The target is a winged helix-turn-helix domain-containing protein from Pseudomonadota, possibly just one domain of it.

Target sequence: MVNTSRDHPNSGAAQRQRLLHRLRKGPATTIELRRDLDILMPAARVHELRHKHGEPIELVWTEAYTDAGRKHRVGLYLLHSGNGAGS

Starting nanobody, numbered sequentially along the chain: QVQLQESGGGLVQPGGSLRLSCAASGSTSSIQLMGWYRQAPGKQREQVATILNDGTLLYADSVKGRFTISRDNAKNTVYLQMNSLKPEDTAVYYCNAYHQVGSGRFTSSWGQGTQVTVSS

Modelled complex:
Amino acid sequence: MVNTSRDHPNSGAAQRQRLLHRLRKGPATTIELRRDLDILMPAARVHELRHKHGEPIELVWTEAYTDAGRKHRVGLYLLHSGNGAGS
Amino acid sequence: QVQLQESGGGLVQPGGSLRLSCAASGSTSSIQLMGWYRQAPGKQREQVATILNDGTLLYADSVKGRFTISRDNAKNTVYLQMNSLKPEDTAVYYCNAYHQVGSGRFTSSWGQGTQVTVSS
Repeated sequence: MVNTSRDHPNSGAAQRQRLLHRLRKGPATTIELRRDLDILMPAARVHELRHKHGEPIELVWTEAYTDAGRKHRVGLYLLHSGNGAGS
Repeated sequence: QVQLQESGGGLVQPGGSLRLSCAASGSTSSIQLMGWYRQAPGKQREQVATILNDGTLLYADSVKGRFTISRDNAKNTVYLQMNSLKPEDTAVYYCNAYHQVGSGRFTSSWGQGTQVTVSS
């Protein structure tokens, strides 16, 4: 029995749907995906989207600042649009 | 807070060119990357071109070889040079900046969009 009207759906398929919709709206960090989208293992969901569904998601690195003002590298997921038709 | 102002859209014939500009102001040191997205009527918004602070460039497959993103760091401005335009490039183009708003917290800021129309 599945009840999706009251509960936050969190199956693998539901997580992939939310992740993909989120990335169409811009880049997202791993922390953002866990915190805001309730995705415990974003890397696993991205792997599935890339390899089972052909979605062109990239992991890229940039610099960000801690509250103490120190730089550190942050991983970002970014969706390339227009899945390569000639791939 | 980051504010973005786009310019440079318009009407062109197929095969033509346009150059879009996006000037960023406000907390620009918090920006991690900037880029361009587009949305055609009835379609989902899609990434077009992205430039990271380290200069890394990412393009949608549909625009590779035709579009070039660049940045003028002194002006906090990114540009999108669009060559060999096709009717399928018709869309509202939005500038995006992804920026830090706190420790571990990031968000996007968007411009209001500029229309690009490619038709004969």

Every structure and binding outcome here is computed, and none has been measured.

The first mutant changes S to A at position 29 and Y to D at position 98, and is predicted to bind far more weakly. It cannot be placed reliably on the target. The binder's S29 has no steady contact to lose, but its Y98, in CDR3, lies against target P27, A28, T29 and L76 and hydrogen bonds to E32 and the T29 backbone. Replacing that ring with a short acid near a glutamate is the likelier cause.

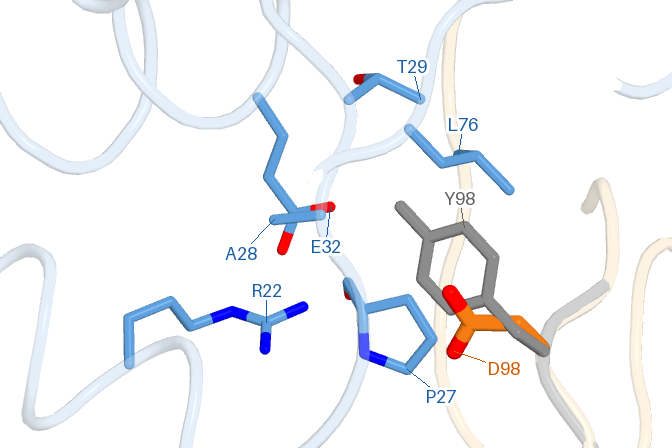
Y to D at position 98, overlaid on the earlier pose near target P27, T29 and E32, with the old side chain gray, the new one orange and target residues blue. Here and below, any dashes link polar atoms that lie close in one sampled model; the text goes by what most predictions agree on, which may be fewer bonds.

Changing L to Q at position 58, R to W at 105 and S to D at 108 is expected to hurt. Again no trustworthy pose emerges. Of the replaced residues, only L58 in CDR2 has a firm contact, with target L78, and a polar amide may suit that leucine poorly. The starting design remains the incumbent.

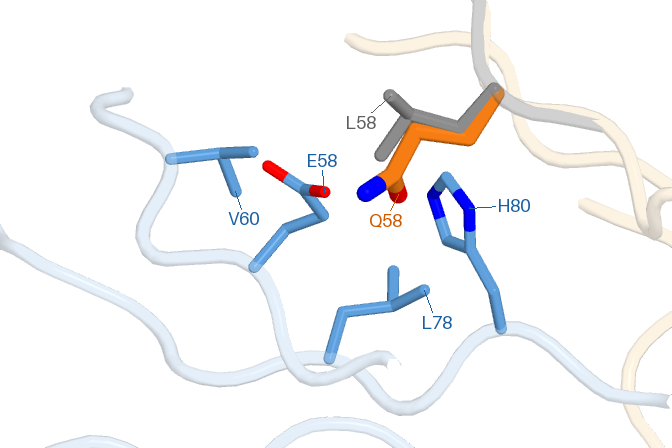
L to Q at position 58, overlaid on the earlier pose beside target V60 and L78.

With S to G at position 29, T to I at 50 and R to S at 105, predicted binding is essentially unchanged. The pose shifts, and the binder's I50 meets target L76 where the threonine only grazed L78. Position 29 stays out of contact and 105 stays peripheral. The added hydrophobic contact brings no net gain in this combination, so nothing is kept.

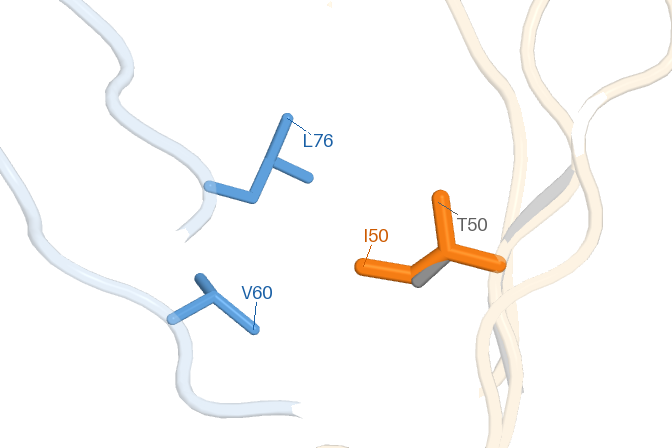
T to I at position 50 near target V60 and L76, with the old binder overlaid on the new pose.

The next mutant carries L to F at position 58, S to P at 103 and G to D at 104, and the modelled interface improves. In a shifted pose, the binder's F58 reaches beyond target L78 to E58, V60 and H80. In CDR3, P103 adds target T66 to the existing D67 contact and may stiffen the loop. The glycine at 104 only brushed target I31 and R35, whereas D104 rests against I31, hydrogen bonds to H72, and uses its backbone to bond with R35 and the Y65 backbone. Any of these could contribute, and all three pass into the new incumbent.

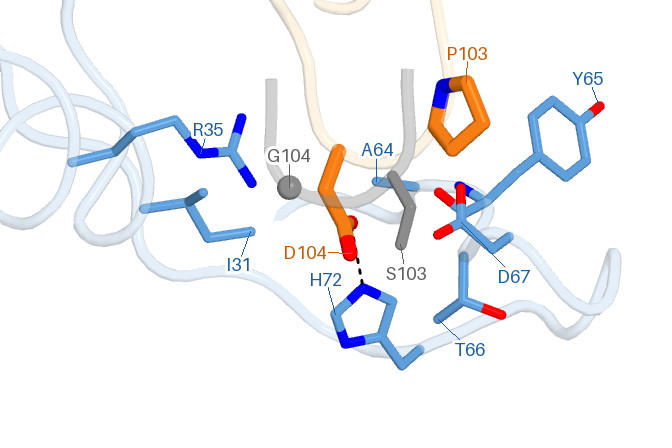
G to D at position 104 and S to P at 103, with target I31, R35, Y65, D67 and H72.

Predicted binding weakens with F to V at position 58, D to P at 104 and F to M at 106. Valine hardly reaches the target surface that F58 covered. P104 keeps target I31 but loses its hydrogen bonds, as befits a residue with neither a backbone NH nor a polar side chain. M106 only skims the target where the ring lay against T29 and A64. Each substitution gives something up, so the blame cannot be divided.

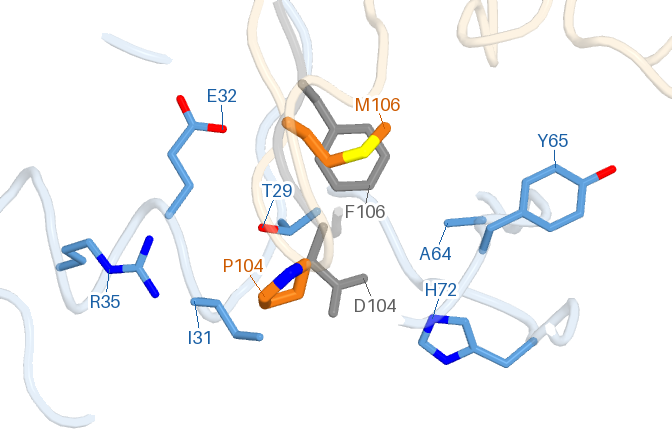
D to P at position 104 and F to M at 106, with target T29, I31, R35, A64 and H72.

A mutant with Q to M at position 32 and L to P at 52 is predicted to bind more tightly. In CDR1, M32 trades a hydrogen bond to target T62 for nonpolar contact with it. P52 touches target V60 as the leucine did, and the binder's Q47 gains a backbone hydrogen bond to target S81. Proline may steady CDR2, though these modest changes do not clearly explain the gain. This becomes the incumbent.

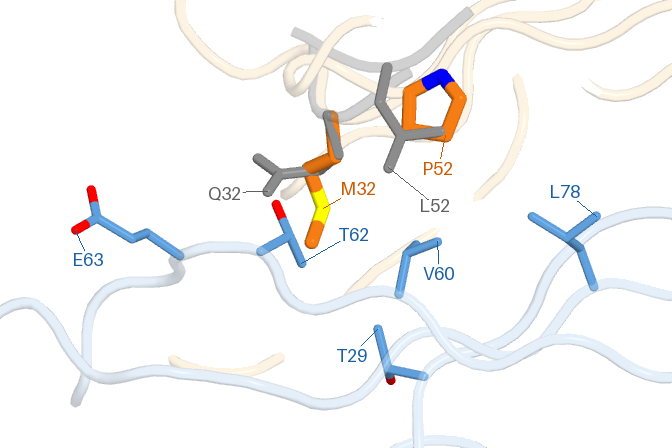
Q to M at position 32 and L to P at 52, beside target V60 and T62.

The modelled interface deteriorates sharply with M to Y at position 32, L to I at 57 and S to M at 108. The nanobody docks differently, with Y32 against target P27 instead of T62. Binder positions 57 and 108, previously free, now graze the target, I57 at E63 and M108 around L78. With the whole pose altered, these contacts cannot say which substitution is responsible.

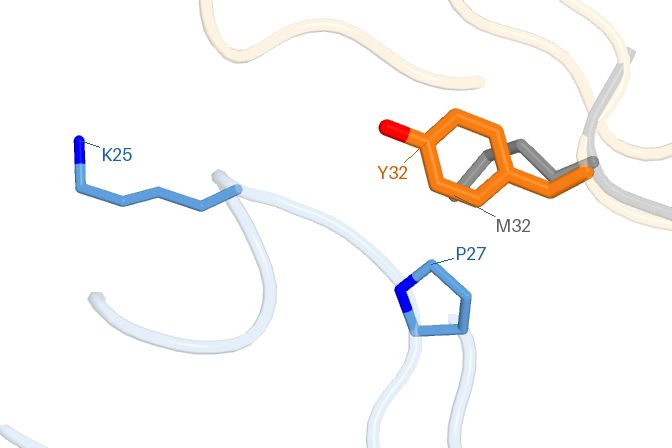
M to Y at position 32 near target K25 and P27, with the old binder overlaid on the new pose.

Going from M back to Q at position 32, with D to S at 54 and L to P at 57, is expected to hurt. The binder's Q32 both touches and hydrogen bonds to target T62, while S54 loses a faint contact with V60 and P57 makes none. The contacts offer little explanation, although another proline could distort CDR2.

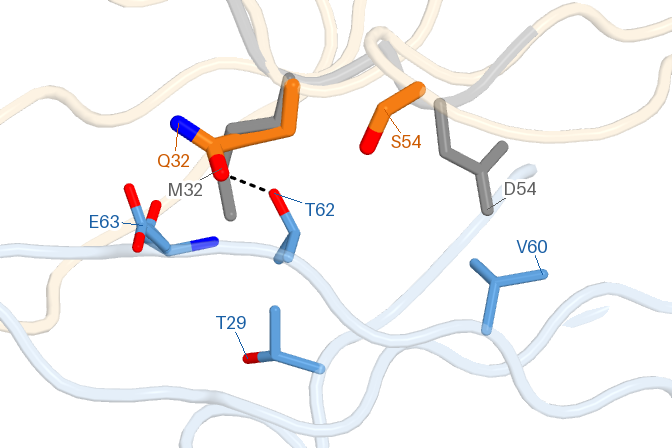
M to Q at position 32 and D to S at 54, near target V60 and T62.

The mutant combining Y to N at position 59, Y to W at 98 and G to R at 102 is predicted to bind much more weakly. Its placement is too uncertain to read contacts from. The binder's Y59 and G102 were marginal at the interface, which puts suspicion on 98: tryptophan is aromatic, but bulkier, and lacks the hydroxyl that can reach target E32.

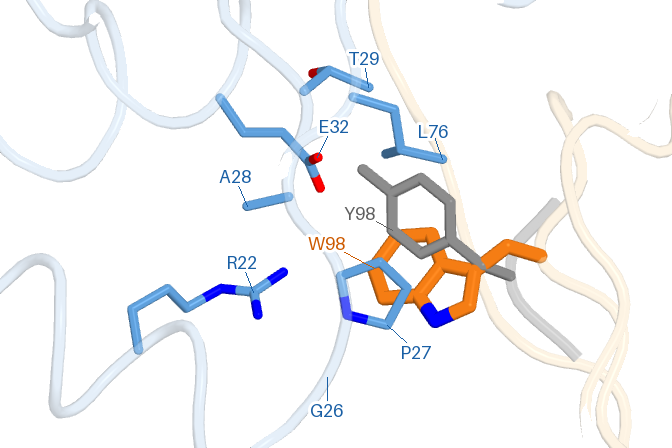
Y to W at position 98, among target P27, A28, T29, E32 and L76.

A large loss in predicted binding follows F to L at position 58, P to M at 103 and D to L at 104. The binder's L58 still covers target E58, V60 and L78, so the damage probably lies in CDR3. There M103 loosens from target D67, and L104 forfeits the bonds to R35, Y65 and H72. The neighbouring binder residue F106 also slips off target I31.

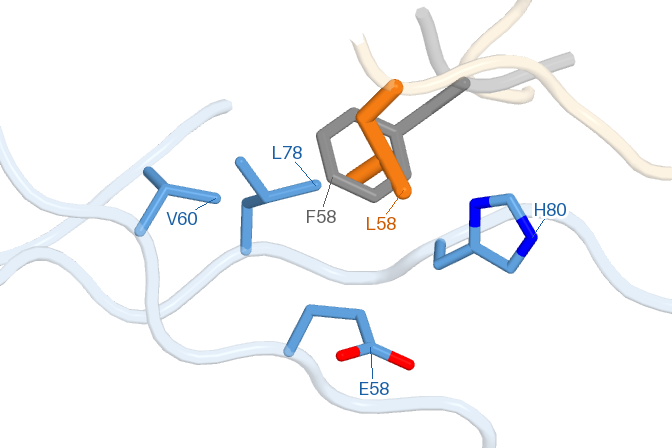
F to L at position 58, facing target E58, V60, L78 and H80.

Substituting Q to M at position 100, G to L at 102 and R to Y at 105 is expected to hurt badly. The binder's M100 touches more of the target but cannot make glutamine's hydrogen bond to the Y65 backbone. L102 finds no partner, and the pose shifts. Removing the binder's R105 from beside target R35 should ease charge repulsion, yet any benefit is outweighed, perhaps by the lost bond or the loss of a flexible glycine.

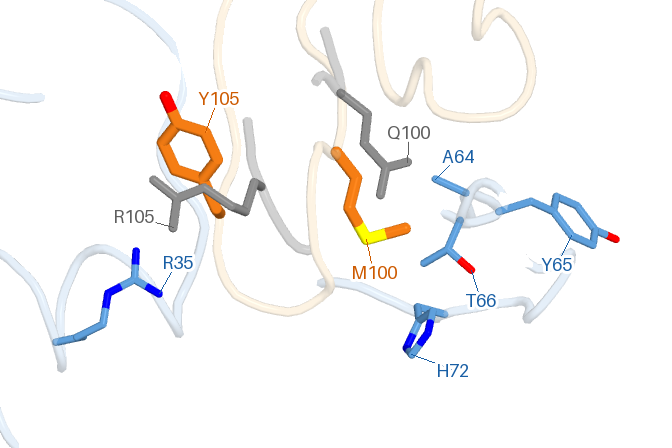
Q to M at position 100 and R to Y at 105, with target R35, A64, Y65 and H72.

With Y to F at position 59, N to G at 96 and D to W at 104, the modelled interface deteriorates. The binder's F59 gains a backbone bond to target H80, while G96 loses a light touch on P27. W104 keeps the backbone bonds to target R35 and Y65 and adds contact with A64, T66 and V74, but drops the bond to H72. Bulk apparently does not replace that polar interaction, though the glycine could also be costly.

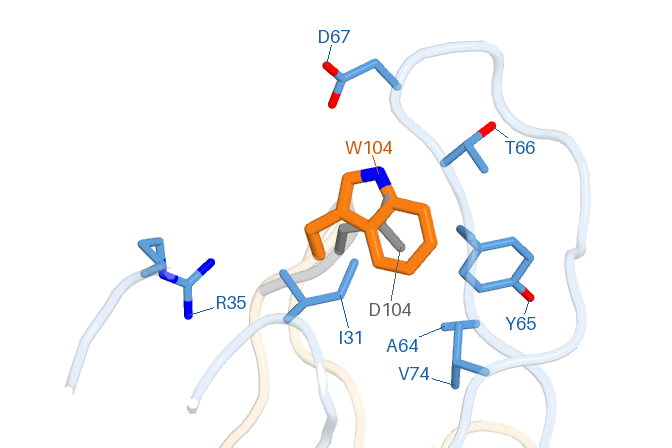
D to W at position 104, among target I31, R35, A64, Y65, T66 and V74.

Next come D to T at position 54 and S to M at 108, and the mutant is predicted to bind more weakly. The binder's T54 remains peripheral. M108 now presses against target G26 and P27, while the binder's framework residue Y37 loses G26. The longer side chain may be crowding an edge that was already occupied.

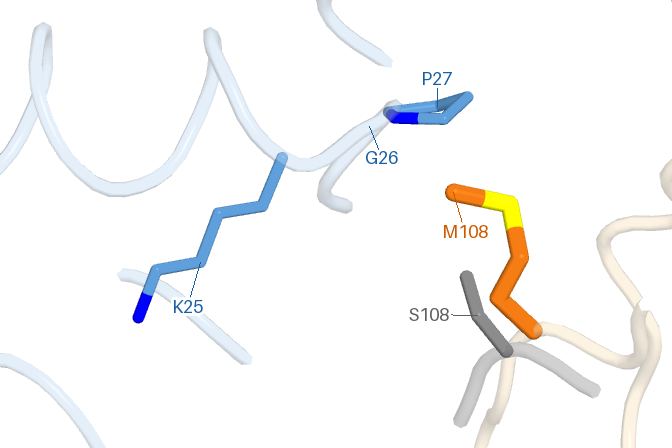
S to M at position 108, beside target K25, G26 and P27.

Pairing Y to F at position 98 with F to W at 106 is expected to hurt. The nanobody adopts another pose: F98 loses the hydrogen bonds to target T29 and E32 and lies by P27, L78 and H80, while W106 leaves T29, I31 and A64 for the region around K25 and S81. The tyrosine hydroxyl may help fix the orientation, but the larger ring at 106 could also force the move.

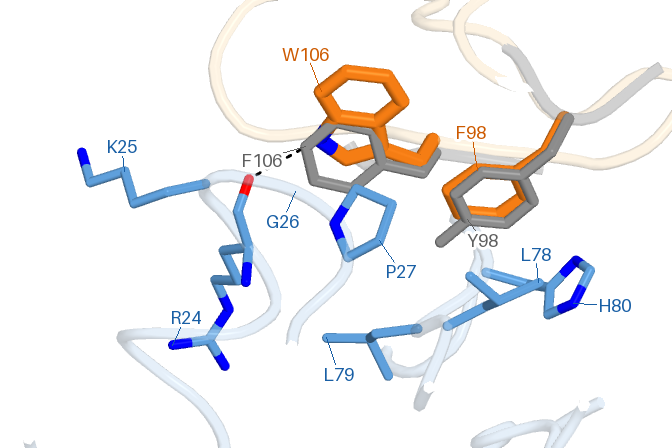
Y to F at position 98 and F to W at 106 near target K25, P27 and L78, with the old binder overlaid on the new pose.

The modelled interface improves with M to Y at position 32, D to T at 54 and L to I at 57. The binder's Y32 keeps target T62 and adds a hydrogen bond to the E63 backbone, while T54 and I57 contribute little directly. The pose shifts, bringing binder L33 and P52 against target L78 and letting binder T56 bond to E58. All three substitutions appeared earlier in mutants that fared poorly and contained M108, which suggests that methionine was the liability. This mutant is the new incumbent.

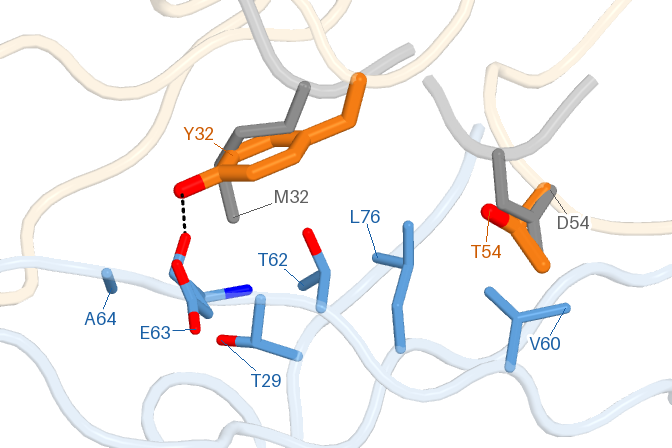
M to Y at position 32 and D to T at 54, with target V60, T62 and E63.

Predicted binding falls steeply with F to Y at position 58, Q to K at 100 and F to N at 106. In a shifted pose, the binder's Y58 is well engaged with target E58, V60, L78 and H80. K100, however, loses target A64 and Y65 altogether, and N106 bonds to E32 but abandons T29, I31 and A64. The CDR3 losses are the more plausible cause.

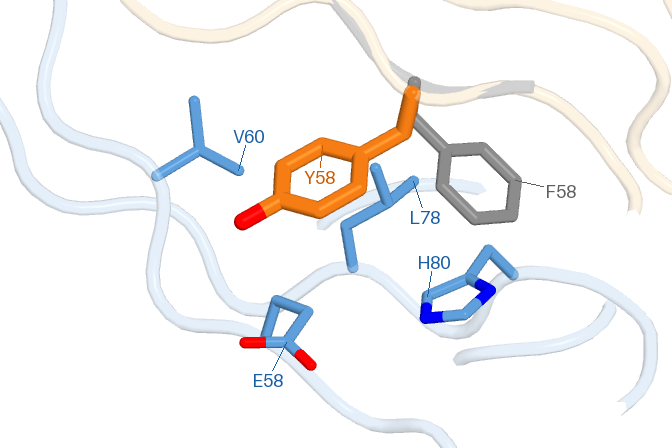
F to Y at position 58 near target E58, V60, L78 and H80, with the old binder overlaid on the new pose.

A mutant with T to L at position 56 and Y to I at 98 is predicted to bind far more weakly. No dependable pose is found. Leucine cannot make the side-chain hydrogen bond from binder T56 to target E58, and isoleucine offers neither the ring nor the hydroxyl of Y98. Either loss could matter, and the incumbent stands.

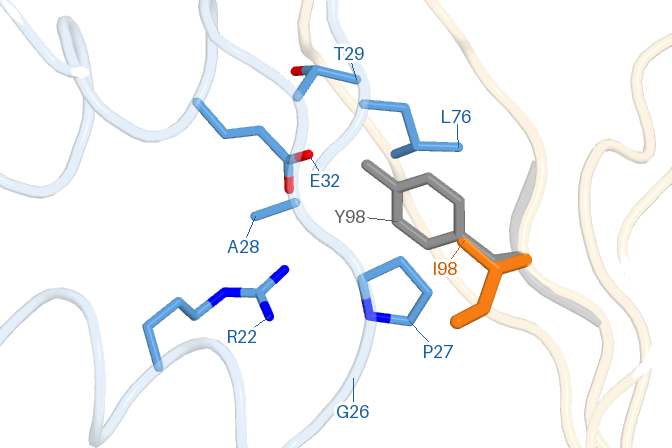
Y to I at position 98, overlaid on the earlier pose among target P27, T29, E32 and L76.

The best design overall carries Y32, P52, T54, I57, F58, P103 and D104. Its interface is modelled with confidence, and it is predicted to bind far more tightly than the start.

Final sequence: QVQLQESGGGLVQPGGSLRLSCAASGSTSSIYLMGWYRQAPGKQREQVATIPNTGTIFYADSVKGRFTISRDNAKNTVYLQMNSLKPEDTAVYYCNAYHQVGPDRFTSSWGQGTQVTVSS

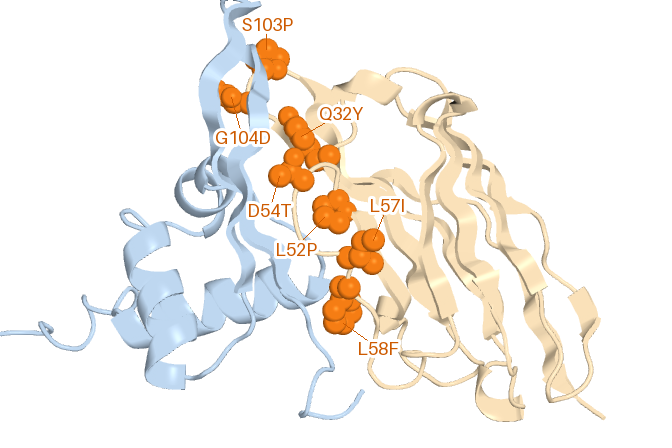
The final complex, with the target pale blue, the binder pale orange and side chains that differ from the start as orange spheres.

The predictions favor a CDR3 that combines snug contact with well-placed hydrogen bonds. They favor tyrosine at binder position 98, against target P27, T29, E32 and L76; glutamine at 100 for the Y65 backbone; proline at 103 by D67; aspartate at 104 by R35 and H72; and phenylalanine at 106 over I31 and A64. Along the target's strands, they favor binder Y32 against T62 and E63, a compact P52 at L78, a hydroxyl at 56 for E58, and F58 near H80.

They disfavor replacing Y98, even with another aromatic, exchanging the polar residues at 100 and 104 for hydrophobic ones, and lengthening the side chain at 108. Since every mutant changes several positions, these preferences are inferences, but extra contact repeatedly fails to make up for lost hydrogen bonds in the models.